Side-chain swaps in a minibinder for a Bifidobacteriaceae DNA-binding protein

A tyrosine on a strand, offering both an aromatic ring and a hydroxyl, marked the binding site on the target, a DNA-binding protein from Bifidobacteriaceae (possibly one domain of it). An 82-residue minibinder met this site with its first two helices. All structures and binding effects described here were computed, and none was measured in a laboratory.

Target: MSTSALTPRIPYKRLWSLKEVCDQLSMDKRAVMKLVDAGILHMPHGRLPGSKVYITNTSIEKYVGE

Starting binder: SNLERRRIRLRNRLGDLVEERVNEAAVELSSREADSLAYRSMIAVDDLVENGAPNPRRRLLRRMRRAAREILRERAARRAAQ

Co-folded model of the target and the binder:
Amino acid sequence: MSTSALTPRIPYKRLWSLKEVCDQLSMDKRAVMKLVDAGILHMPHGRLPGSKVYITNTSIEKYVGE
Amino acid sequence: SNLERRRIRLRNRLGDLVEERVNEAAVELSSREADSLAYRSMIAVDDLVENGAPNPRRRLLRRMRRAAREILRERAARRAAQ
């Protein structure tokens, strides 16, 4: 299968920090967190307010491929 | 509070370690398996932070190694059942 020229170039990255997602998708933190709250982007676990957010690559790929 | 700030810092530090180790393991794991490892690892992070466990980095790494072995055992079981 072909890949587009816009495909991210971070091979084997499976887990992303929120900052990394924002940088990669050119979105601000509020926009990314709305997708997380809607269940579109998925955190593996974690509910401690104020702590860093991590997002699975699987959910990111599904979001951008849709 | 000072205790809450310390818990957040510890959680961030352990979460960064999970991110690093999951991404290092990705060469050997499928996407589904890597998601499972990340999930199990972050449960362990929050448990260690909430309980104030001593030596949390060492305990996390031990738990992550155990989780990875469990994931590989599950893989072997699935292949045997095909």

In the starting model, binder helix 1 ran from the target's G50–K52 loop, past Y54 and L15, to Y12. Helix 2 lay against the target's R14, P44, H45, T56 and T58. Swap positions always refer to the binder.

1. Swapping R to T at position 11, E to S at 19 and S to W at 31 was predicted to impair binding greatly. No reliable complex emerged. In helix 1, binder R11 had hydrogen-bonded to the target's K52 backbone, and E19 had formed a salt bridge with its K13. Shorter side chains probably could not reach these partners, though the bulky tryptophan in helix 2 may also have contributed.

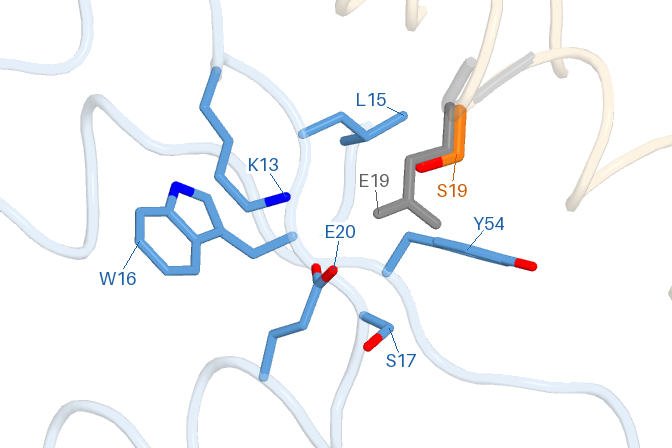
E to S at position 19, with the old side chain gray, the new one orange, and target residues including K13, E20 and Y54 blue. Only one of the repeated predictions is pictured each time, with dashes for its possible hydrogen bonds; the discussion ignores those that don't recur across predictions.

2. N to Y at position 23 (helix 1) and Y to S at 39 (helix 2) brought a large predicted loss of binding. The asparagine had hydrogen-bonded to the backbone of target R14 and L15, a job well suited to a small amide. Tyrosine reached the target's P11 backbone instead, while serine only grazed the target's P44, where the old ring had rested. Either loss could have mattered.

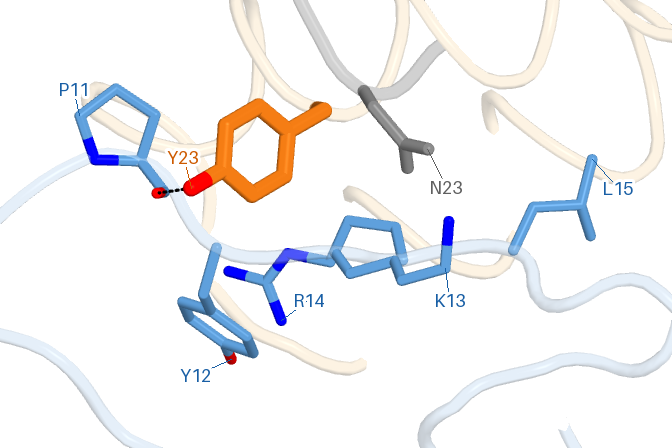
N to Y at position 23, beside target residues P11 to L15.

3. Three swaps in helix 1, N to D at position 12, E to K at 19 and N to D at 23, were predicted to impair binding severely. The binder's placement became uncertain. Both asparagines had bonded to the target backbone, N12 at K52. Aspartate has a similar shape but cannot donate a hydrogen bond, a plausible cause, although the lysine's effect was not separable.

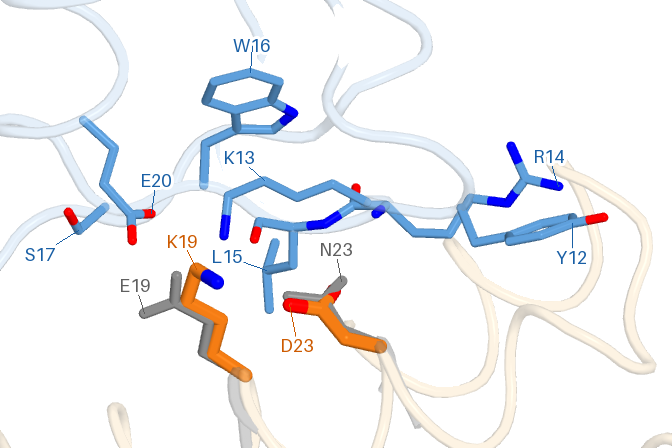
E to K at position 19 and N to D at 23, laid onto the earlier pose near target K13, R14, L15 and E20.

4. With E to R at position 19 and V to E at 27, both in helix 1, binding was predicted to improve. Binder E19 had paired with target K13 but sat near the like-charged E20. Arginine formed a salt bridge with E20 instead, and lay along the target's L15, W16, S17 and Y54. Position 27 still touched target Y12, and binder A26, L29 and S31 gained hydrogen bonds to target R14. Trading repulsion for attraction was the likeliest explanation, though neither swap was tested alone. Both were carried into the best design so far.

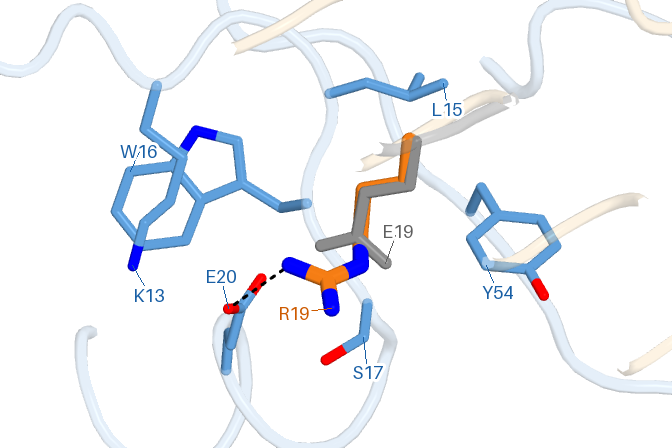
E to R at position 19, among target K13, L15, W16, S17, E20 and Y54.

5. R to P at position 19 with E to R at 27 was predicted to impair binding sharply. Proline kept contact with target L15 and Y54 but gave up the E20 salt bridge, and it tends to distort helices. The new arginine touched target Y12, as glutamate had.

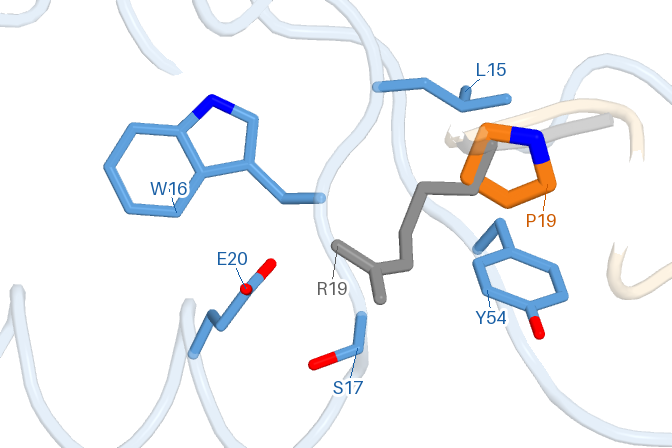
R to P at position 19, facing target L15, E20 and Y54.

6. Changing N to E at position 12, D to K at 16 and A to Q at 26 caused a steep fall in predicted binding. These helix 1 swaps left no dependable pose. Binder D16 had made a salt bridge with target K52 and hydrogen-bonded to Y54, so lysine probably introduced repulsion. Glutamate also removed the amide at 12, and glutamine added bulk beside target Y12 and R14.

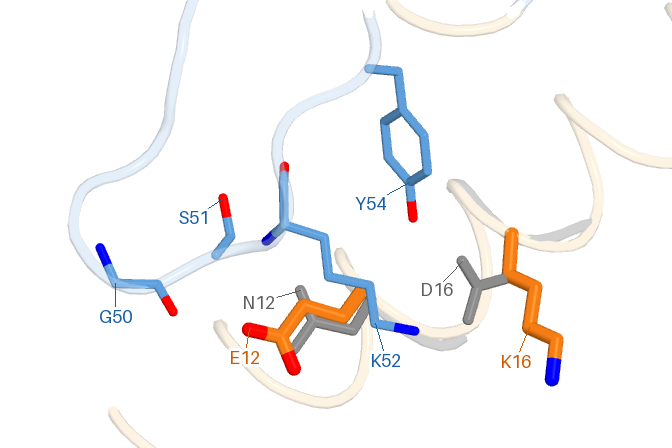
N to E at position 12 and D to K at 16, laid onto the earlier pose by target K52 and Y54.

7. I to S at position 8, N to L at 23 and A to R at 26, all in helix 1, were predicted to impair binding heavily. The model could not settle on a complex. Binder I8 had rested on target G50 and S51. Leucine could not reproduce the side-chain hydrogen bonds of N23, and arginine may have been repelled by target R14.

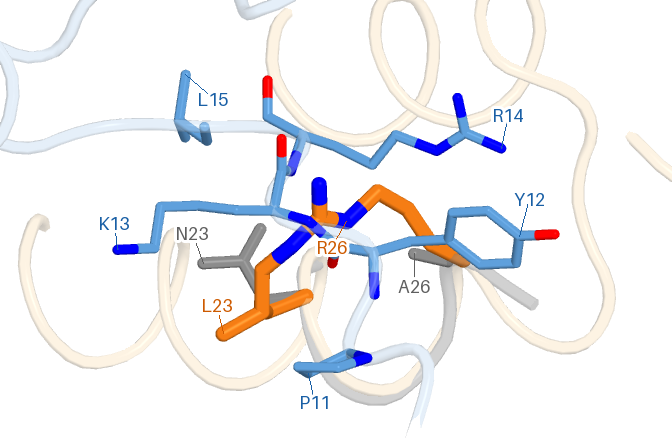
N to L at position 23 and A to R at 26, laid onto the earlier pose along target P11 to L15.

8. Predicted binding was much impaired by G to I at position 15 (helix 1) and A to L at 38 (helix 2). No credible pose remained. The glycine had lightly brushed target Y54, and the alanine had nestled against target L15 and P44. Larger hydrophobic groups help only where there is room, and there may have been too little.

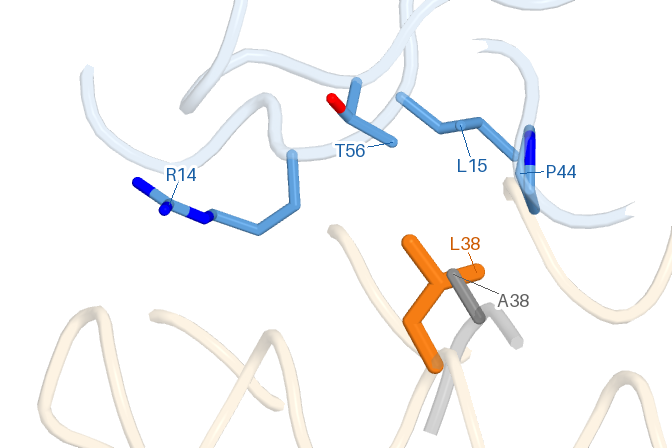
A to L at position 38, near target L15, P44 and T56.

9. R to A at position 19, together with E to R at 27, was predicted to impair binding substantially. Alanine still touched target L15 and Y54 but lost W16, S17 and E20. Since alanine suits helices, proline's distortion seemed an insufficient explanation for trial 5. Both trials removed the salt bridge, but both also put arginine at 27, so the cause stayed ambiguous.

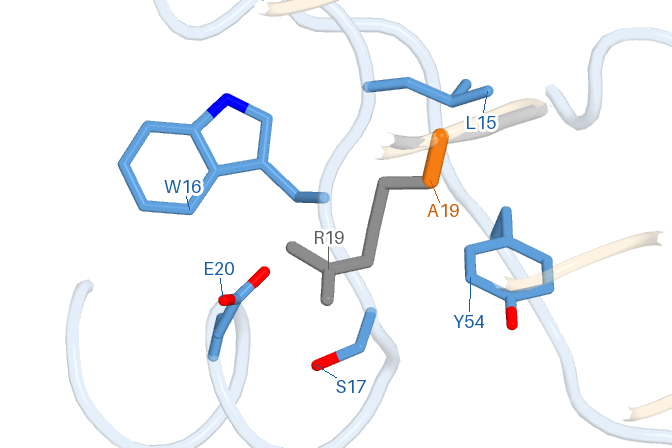
R to A at position 19, opposite target L15, W16, S17, E20 and Y54.

10. N to S at position 23 (helix 1) and A to E at 34 (helix 2) gave far weaker predicted binding. The binder found no convincing placement. Serine was probably too short to replace the amide's bonds to the target backbone. Glutamate might have paired with target R14, but the alanine already touched that residue, perhaps leaving little space.

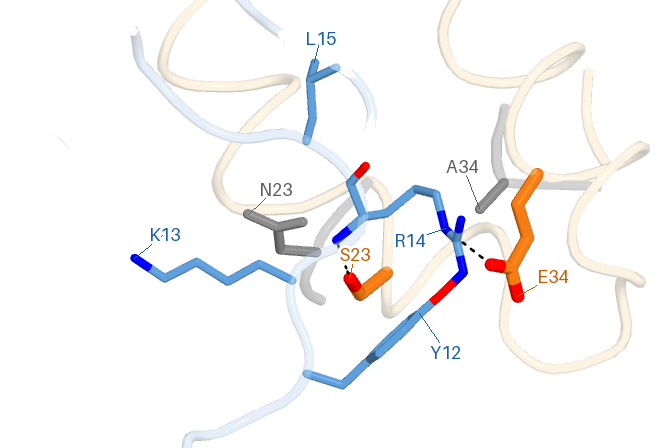
N to S at position 23 and A to E at 34, around target Y12 to L15.

11. L to D at position 29, in the loop between helices, and A to L at 38 were predicted to impair binding, though less drastically. The backbone hydrogen bonds from binder positions 26 and 29 to target R14 disappeared, and the aspartate made no lasting contact. Leucine at 38 kept target L15 but lost P44, consistent with an awkward fit.

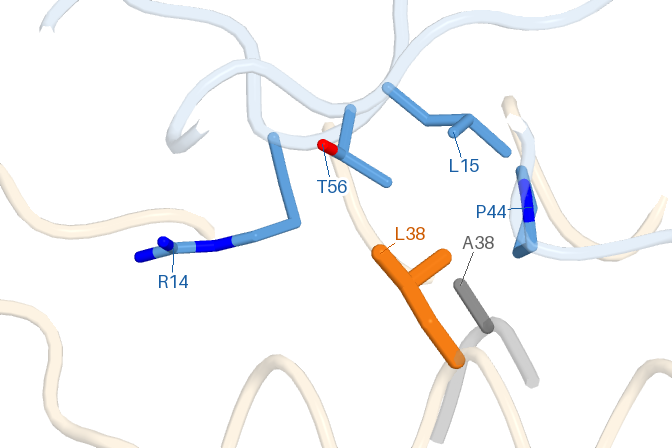
A to L at position 38, with target R14, L15, P44 and T56.

12. Swapping V to S at position 18, E to A at 27 and L to N at 29 was predicted to impair binding greatly. No trustworthy complex formed. In helix 1, binder V18 had only skimmed target L15 and E27 had touched Y12, while L29 had bonded to target R14 through its backbone. These contacts did not readily explain so large a loss.

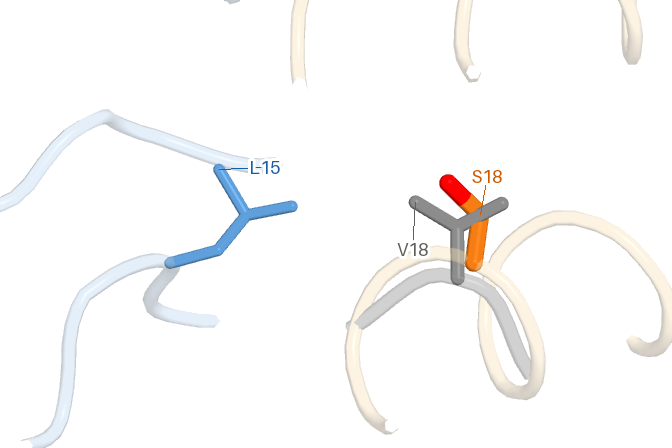
V to S at position 18, laid onto the earlier pose beside target L15.

13. In helix 2, A to L at position 38 and Y to M at 39 led to a major predicted loss of binding. The pose was again unresolved. Besides possible crowding at 38, flexible methionine replaced a flat ring that had lain against target P44 and H45, and aromatic rings often pack well on proline.

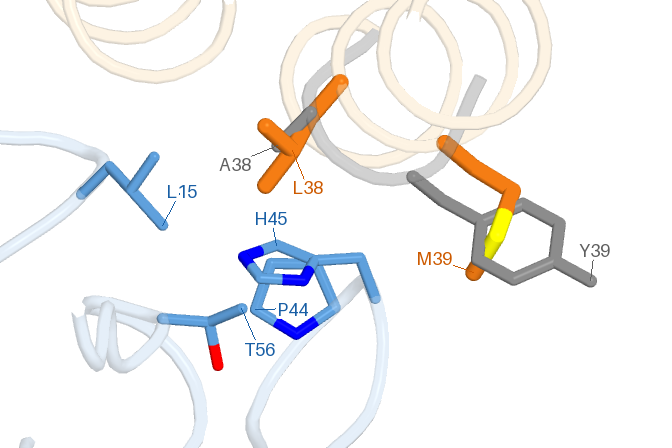
A to L at position 38 and Y to M at 39, by target L15, P44 and H45.

14. R to H at position 19, A to Q at 38 and Y to M at 39 were predicted to impair binding severely. The model gave no firm arrangement. Histidine, shorter and mostly neutral, was unlikely to keep the salt bridge to target E20. The other swaps again enlarged position 38 and removed the ring at 39, so no single cause stood out.

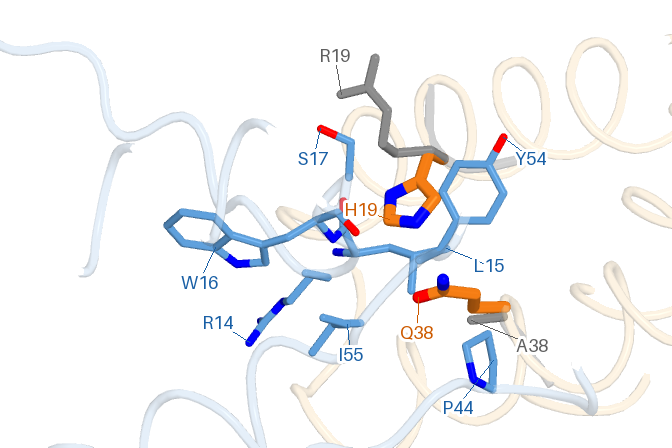
R to H at position 19 and A to Q at 38, laid onto the earlier pose near target L15, P44 and Y54.

15. Binding was predicted to be greatly impaired by A to M at position 26, E to Q at 27 and S to Y at 31. Methionine kept the alanine's contacts, and tyrosine retained a hydrogen bond to target R14 while reaching N57. However, position 27 lost target Y12, binder I8 left the target's G50 and S51, and binder R11 lost its bond to the K52 backbone. Added bulk at one end may have shifted the other.

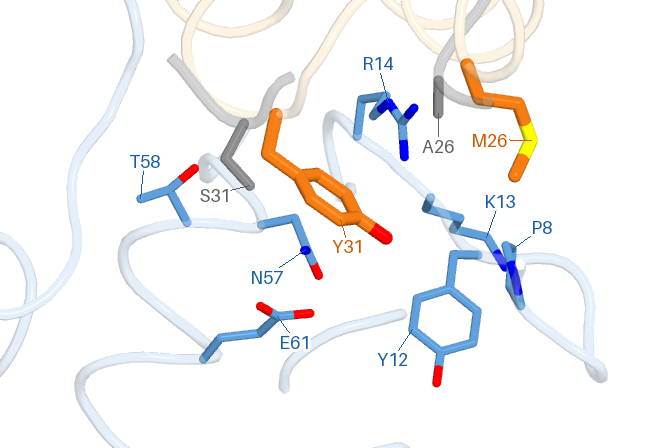
S to Y at position 31 and A to M at 26, near target Y12, R14 and N57.

16. R to K at position 5, V to I at 22 and I to G at 43 were predicted to improve binding. In helix 1, position 5 made no steady contact either way, while isoleucine packed against target R14, which valine had only grazed. In helix 2, glycine gave up contact with target H45. Binder R11 gained a hydrogen bond to H45 and Y39 one to the target's M43 backbone, although binder I8 lost its contacts. Closer packing at 22 or freed space at 43 could have helped, and all three swaps were kept.

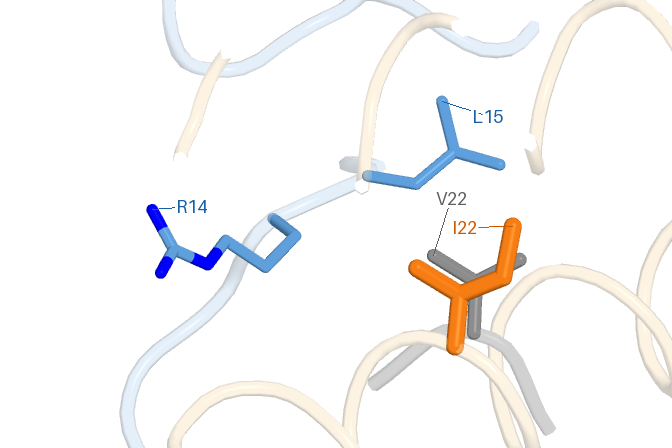
V to I at position 22, beside target R14 and L15.

The best design overall combined the swaps of trials 4 and 16. It had a confidently modelled interface and was predicted to bind far better than the start.

Final binder: SNLEKRRIRLRNRLGDLVRERINEAAEELSSREADSLAYRSMGAVDDLVENGAPNPRRRLLRRMRRAAREILRERAARRAAQ

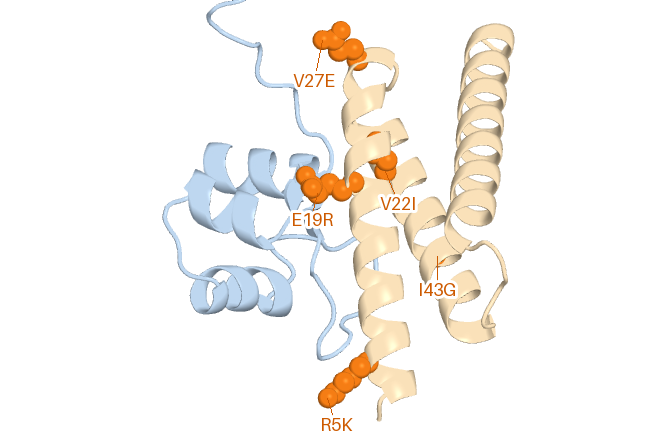
The whole final complex, with the target pale blue, the binder pale orange, and side chains that differ from the start as orange spheres.

For this target, the predictions favored a long, positive side chain at binder position 19, lying across the target's L15–S17 strand to reach E20. They favored keeping hydrogen-bonding amides at 12 and 23 for the target backbone, an acid at 16 for target K52 and Y54, and arginine at 11 for target H45 and the K52 backbone. Target R14 was best surrounded by isoleucine at 22, small residues at 26, 31 and 34, and the backbone at 29. Helix 2 retained D35 against target T58, with alanine at 38, tyrosine at 39 and methionine at 42 around target P44. Designs fared worse when they replaced N23, removed R19 or Y39, or enlarged the alanines at 26, 34 or 38. Because swaps always came in groups, each of these preferences remained an inference.